Target, a polymer-forming cytoskeletal protein (possibly one domain of it): MSEITYISKEVSVEGVLEADDLKVVVAGSFSGNINANEVILEEGSRFDGEVDARIIVIEGELKGKVKSYQLKVSETARVDGELQTNSIEVASGAEIAGSISRVS

Starting nanobody (VHH): QVQLQESGGGLVQAGDSLRLSCAASGRTLSDYNMGWFRQAPGKEREFVAASFGATAYADSVKGRFTISRNNAKNTVYLQMNSLKPEDTAVYYCVAGDKRRSITLTDENDYYYWGQGTQVTVSS

The site lay along the target's N-terminal strands and loops. The nanobody's CDR2 paired with them like an extra strand: binder Thr55, Tyr57 and Asp59 made backbone hydrogen bonds to target Glu14, Ser12 and Glu10, respectively. Binder Phe47 rested on target Val11, and binder Phe52 on target Val13 and Leu17, while CDR3 ran along target Glu3 to Ser8.

Numbering is sequential along each chain, with no antibody scheme; every residue named here below 30 is the target's, and the rest are the binder's. All structures and effects on binding were computed predictions, not measurements.

With S101P, I102P and L104I adopted together, the target was predicted to be held more tightly. The contacts did not explain why. Binder Pro101 gave up serine's packing on target Glu3 and Ile4, Pro102 lost the backbone hydrogen bond to target Tyr6, and Ile104 made only light contact, although binder Thr105 now reached target Val11. Adjacent prolines may have stiffened CDR3 in a useful shape, but no mutation was tested alone. This variant became the running best.

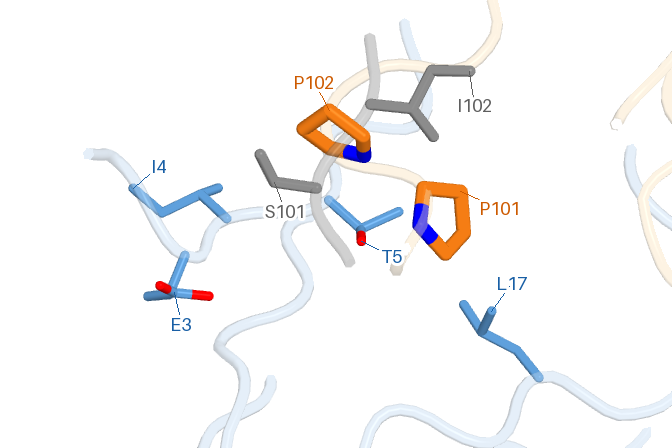
S101P and I102P near target Glu3, Ile4, Thr5 and Leu17, with old side chains gray, new ones orange and target residues blue. These views use one predicted model apiece and draw its polar contacts as dashes; only those that persist from model to model count as bonds in the text.

Introduced into this binder, T105G was a roughly neutral change for predicted binding. Glycine lost threonine's hydrogen bond to target Ser8 and its packing on Val11. Meanwhile, binder Phe52, Pro101 and Pro102 settled against target Val13, Glu3 and Thr5, which may have compensated. Thr105 was retained.

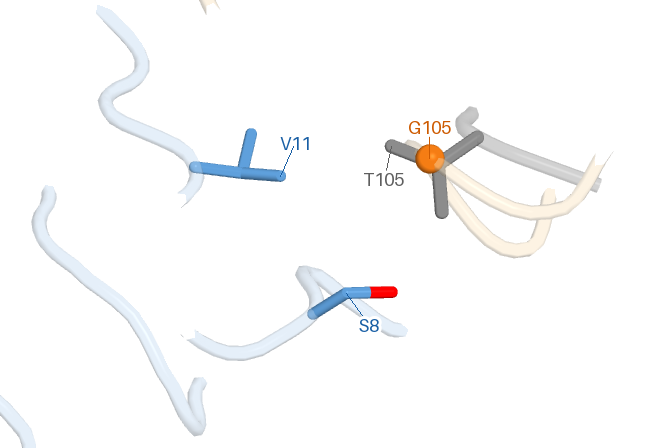
T105G beside target Ser8 and Val11.

Applied to the running best, P102F with T105V strongly disfavored modelled binding. Binder Phe102 only grazed target Ile4 to Tyr6, and Val105, lacking a hydroxyl, lost the hydrogen bond to target Ser8. Glycine had shed that bond harmlessly, so the likelier cause was a poor fit of the aromatic ring or of valine itself.

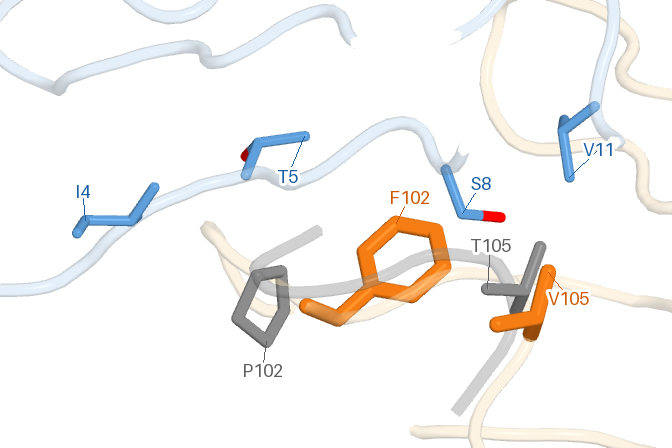
P102F and T105V with target Ile4, Thr5, Ser8 and Val11.

Introduced into the running best, P101I and P102R produced essentially no net change in computed binding. Binder Ile101 touched the target only lightly, while Arg102 recovered the backbone hydrogen bond to target Tyr6. That bond may have offset the loss of proline rigidity. Both prolines stayed.

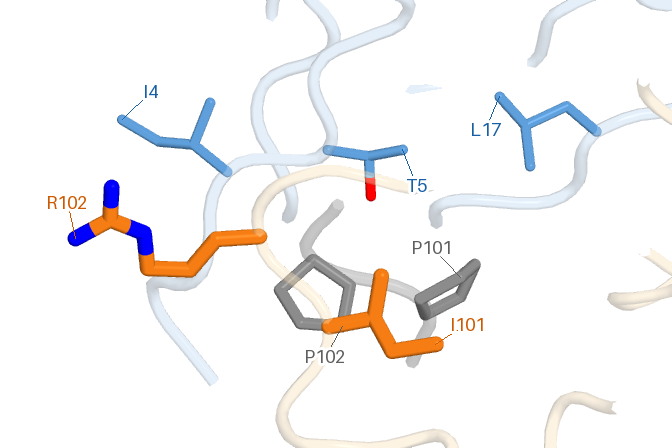
P101I and P102R near target Ile4, Thr5 and Leu17.

Carrying Y57F and R100K, the binder formed a predicted interaction that about matched the running best's. Binder Phe57 kept the backbone hydrogen bond to target Ser12, suggesting that the tyrosine hydroxyl mattered little. Neither arginine nor lysine at 100 had a lasting target contact at this stage, and neither mutation was kept.

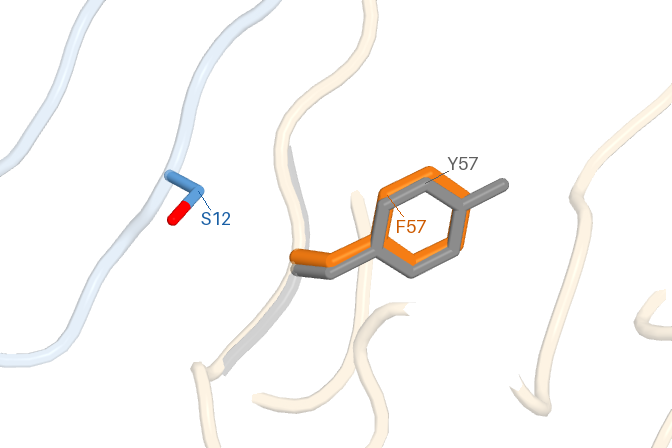
Y57F next to target Ser12.

With T55F and T103S in place, the target was expected to be held more tightly. Binder Phe55 preserved the backbone bond to target Glu14, and Ser103 brushed target Ile4 and Tyr6 as threonine had. Nearby, binder Ile104 gained packing on target Thr5. The smaller serine may have let CDR3 settle closer, but the two mutations' effects could not be separated. Both were carried forward.

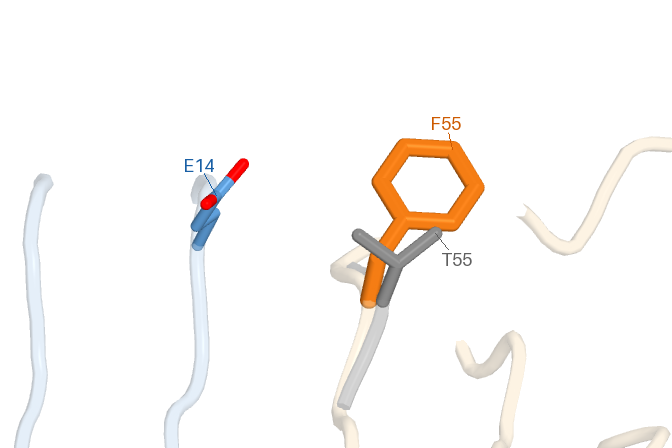
T55F next to target Glu14.

In this binder, the combination of A54F, R100T and P102L was a large setback for predicted binding. Binder Phe54 spread from alanine's contact with target Gly15 onto Val13, Val16 and Leu17. However, Thr100 lost the contact arginine had by then made with target Met1, and binder Ile104 came away from target Thr5 and Ile7. Leu102 still only skimmed Thr5. Extra contact in CDR2 apparently could not make up for a loosened CDR3.

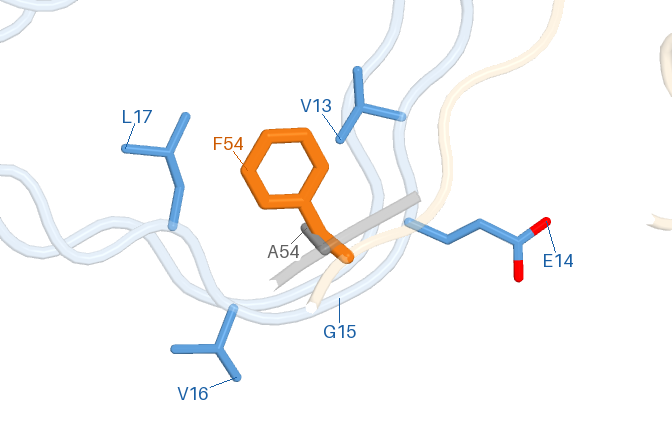
A54F against target Val13 through Leu17.

Applied together, A54G, A56S and Y57I heavily disfavored computed binding, and the binder could no longer be placed reliably on the target. Previously, binder Ala54 had rested on target Gly15, Ala56 had lain near Val11 to Val13, and Tyr57 had paired with Ser12. The mutations may have disturbed CDR2's strand pairing, but there were no trustworthy new contacts to check.

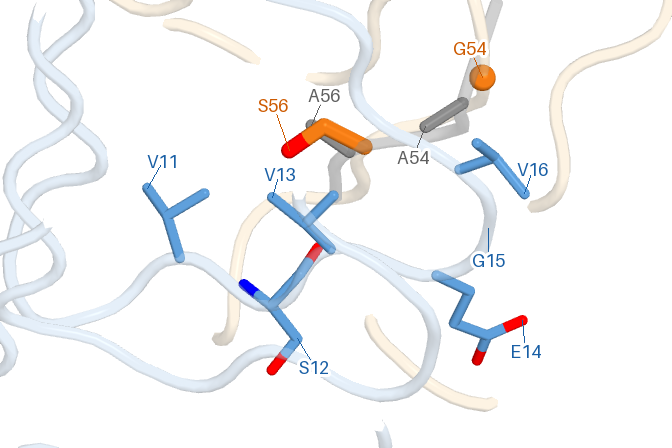
A54G and A56S laid onto the earlier design's pose, alongside target Val11 through Val16.

Introducing D59R and P101S into the running best produced a loss in predicted binding. Binder Arg59 kept the backbone pairing with target Glu10 and reached the backbone of Lys9, but lost aspartate's hydrogen bond to Ser12 and packing on Val11. Binder Ser101 lost the contact proline now had with target Leu22. A positive charge near Glu10 looks attractive, yet the short aspartate may have suited this spot better, though the second mutation clouded the comparison.

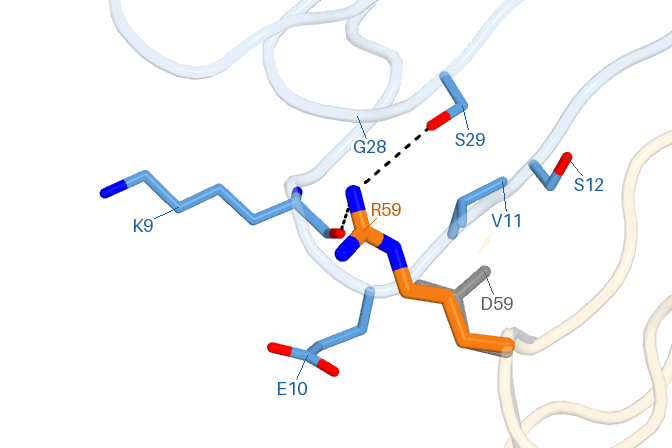
D59R among target Lys9 to Ser12, Gly28 and Ser29.

Carrying F55T, G96I and P102L, the binder formed a modelled interaction far weaker than that of the running best. The contacts offered little explanation: Thr55 still paired with target Glu14, Ile96 stayed off the target, and Leu102 made only glancing contact, while binder Asp59 lost its packing on target Val11. Replacing a glycine and a proline might have altered CDR3's shape.

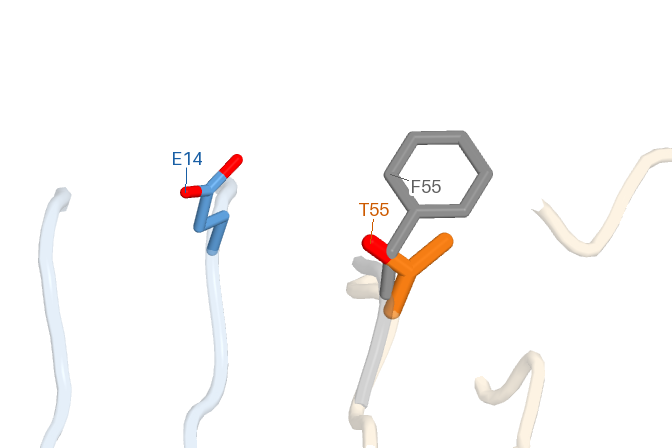
F55T next to target Glu14.

With I104T alone, the target was predicted to be held far more tightly. Isoleucine had simply packed against target Thr5 and Ile7. Binder Thr104 packed on Ile7 and Val11, paired its backbone with Tyr6, and hydrogen-bonded to both the backbone and side chain of Ser8. Binder Arg100 and Ser103 also gained bonds to the backbone of target Ile4 and Tyr6, respectively. Threonine offers a methyl group and a hydroxyl, which probably suited a spot where hydrophobic strand residues met a polar loop. This became the running best.

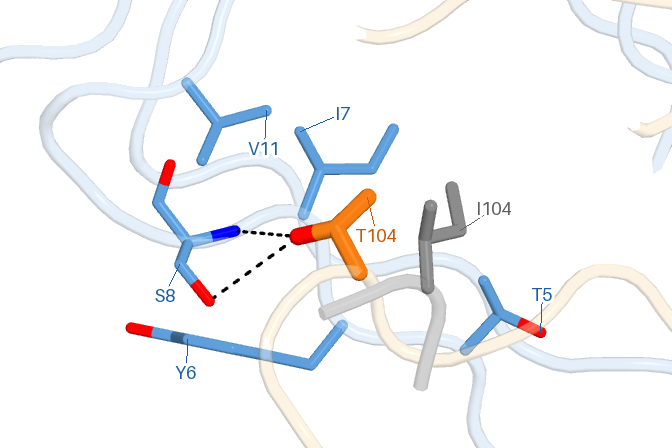
I104T with target Thr5 to Ser8 and Val11.

Introduced into this binder, P101F was a major setback for computed binding. Binder Pro101 had come to lie against target Leu17 and Ala19, with its backbone bonded to Thr5. Phenylalanine lay against target Ser2 instead, and the new hydrogen bonds from binder Arg100 and Ser103 disappeared. The large ring probably could not occupy proline's place and shifted the loop.

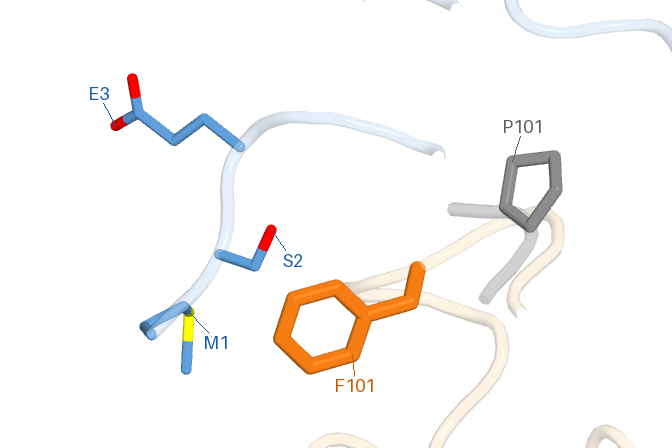
P101F near target Met1, Ser2 and Glu3, with the old binder laid onto the new pose.

Applied to the running best, D59E, P101L and S103L strongly disfavored predicted binding. Binder Glu59 kept the charge but lost the hydrogen bonds to target Ser12, perhaps because it was too long. Leu101 moved to target Glu3 and Ile4, and Leu103 traded serine's hold on Tyr6 for a backbone bond to Thr5 and packing on Val13 and Leu17. The new hydrophobic contacts apparently did not replace the polar ones, though no single mutation could be blamed.

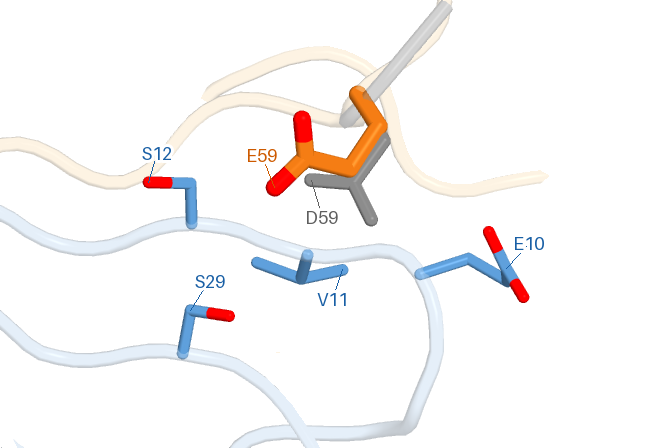
D59E with target Glu10, Val11, Ser12 and Ser29.

On its own, T104V produced a loss in modelled binding. Valine has nearly threonine's shape, with a methyl replacing the hydroxyl, which made this an informative comparison. Binder Val104 kept the backbone pairing with target Tyr6 but lost the hydrogen bonds to Ser8 and the packing on Ile7 and Val11. The hydroxyl therefore seemed both to bond and to seat the residue for packing.

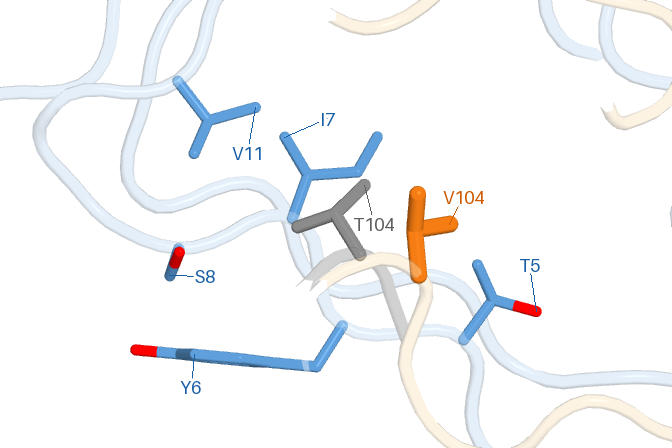
T104V with target Thr5 to Ser8 and Val11.

Carrying F52W, A56T and Y57I, the binder was predicted to interact far more weakly than the running best, and no dependable bound arrangement emerged. Larger side chains may have crowded the places where binder Phe52 met target Leu17 and Ala56 approached Val11 to Val13. Y57I had also appeared in the earlier variant that could not be placed, making it a suspect, although it was never isolated.

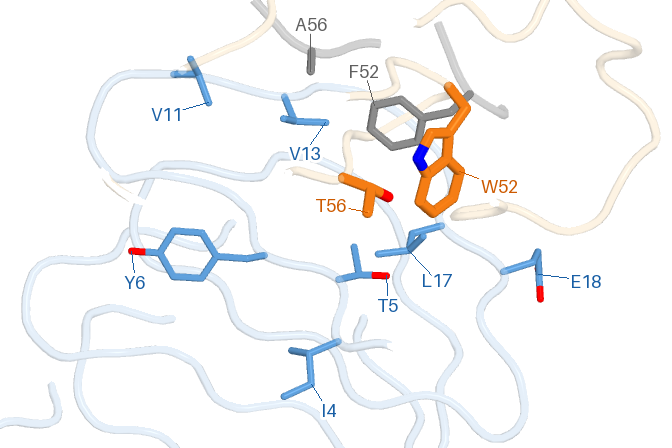
F52W and A56T with target Ile4 to Tyr6, Val11, Val13, Leu17 and Glu18.

With S103F and T104I, the expected hold on the target was much weaker. Binder Phe103 left target Tyr6 for Ser2, and Ile104 merely brushed Tyr6 and Ile7, with no bonds to Ser8. Binder Arg100 and Pro101 lost their hydrogen bonds too. Removing both hydroxyls appeared to undo CDR3's alignment along the target strand.

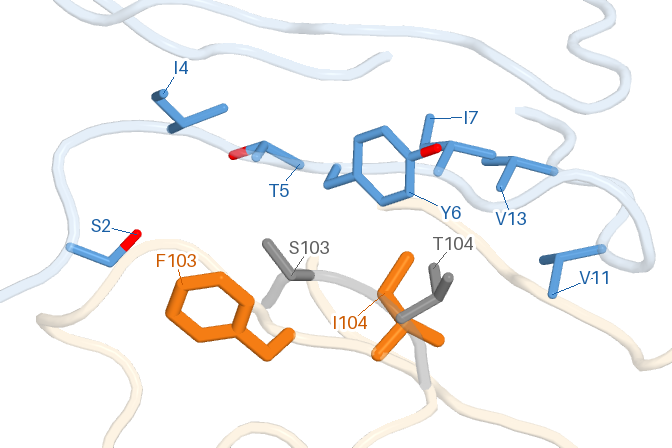
S103F and T104I near target Ser2, Ile4 to Ile7, Val11 and Val13.

Placed in the running best, G53L was a large setback for predicted binding. Binder Gly53 had scarcely touched target Val16, whereas leucine packed on Glu18. Over in CDR3, however, Arg100 lost its bond to target Ile4, and Thr104 lost its Ile7 packing and its bond to the Ser8 side chain. Added bulk, or the loss of glycine's backbone freedom, may have shifted how the partners sat together.

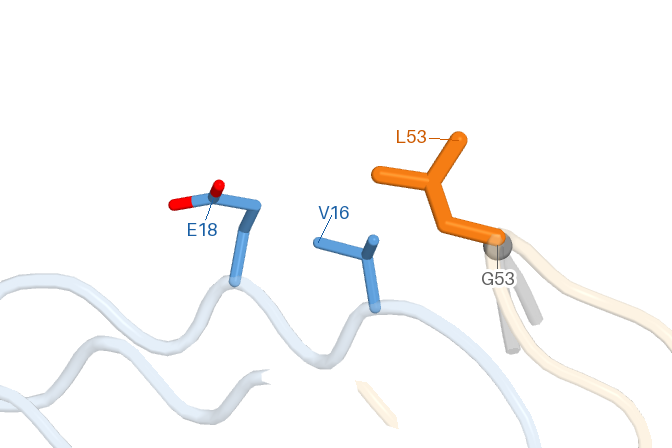
G53L beside target Val16 and Glu18.

Applied to the running best, S103G sharply disfavored computed binding. Binder Ser103 had packed on target Tyr6 and bonded to its backbone, while glycine kept no stable contact. Binder Arg100 also let go of target Ile4 and Leu22, and Thr104 of Ile7. Serine probably helped brace its neighbors, which a flexible glycine could not do.

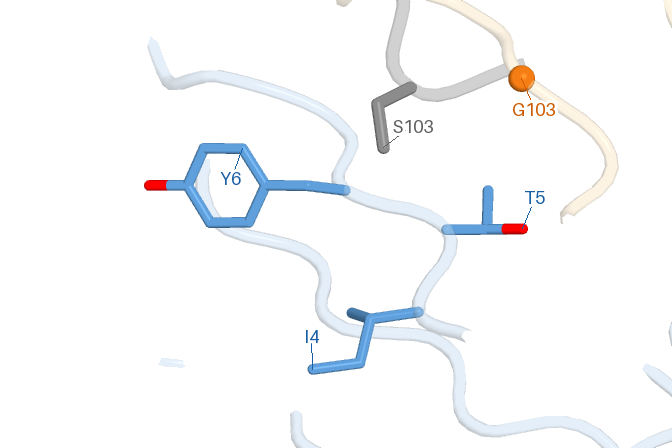
S103G beside target Ile4, Thr5 and Tyr6.

The best design overall carried T55F, S101P, I102P, T103S and L104T (reached by way of isoleucine), and was predicted to bind far better than the start, with a confidently modelled interface.

Its sequence: QVQLQESGGGLVQAGDSLRLSCAASGRTLSDYNMGWFRQAPGKEREFVAASFGAFAYADSVKGRFTISRNNAKNTVYLQMNSLKPEDTAVYYCVAGDKRRPPSTTDENDYYYWGQGTQVTVSS

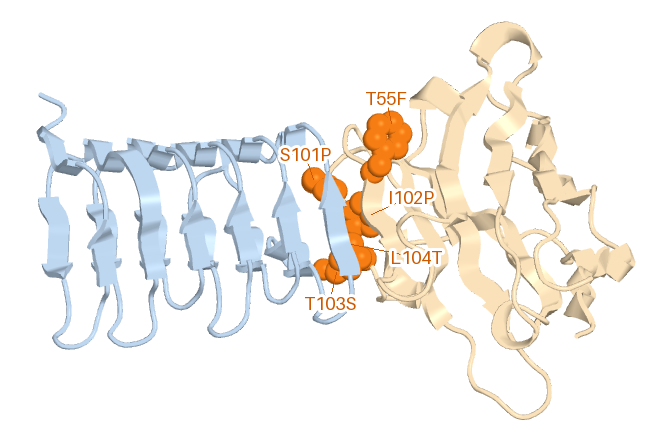
The whole final complex, with the target pale blue, the binder pale orange and side chains that differ from the start as orange spheres.

For this target, the predictions favored a binder that hydrogen-bonded along two stretches of backbone. In CDR3, facing target Ile4 to Ser8, the clearest preferences were for small hydroxyl-bearing side chains: Thr104 to link Ser8 with the hydrophobic Ile7 and Val11, and Ser103 to hold Tyr6. A compact Pro101 fitted against target Leu17 and Ala19, while Arg100 reached Ile4 and Leu22. In CDR2, positions 55, 57 and 59 paired with target Glu14, Ser12 and Glu10. The favored design had aromatics at 55 and 57 and a short aspartate at 59, though that evidence came from combined mutations. Binder Phe47 and Phe52 covered target Val11 and Leu17.

The predictions argued directly against leucine at 53, phenylalanine at 101, glycine at 103 and a purely hydrophobic residue at 104. Less certainly, they disfavored isoleucine at 57, leucine or phenylalanine at 102, and bulky residues at 103. Extra packing was a poor trade whenever it displaced the hydrogen bonds around Ser103 and Thr104.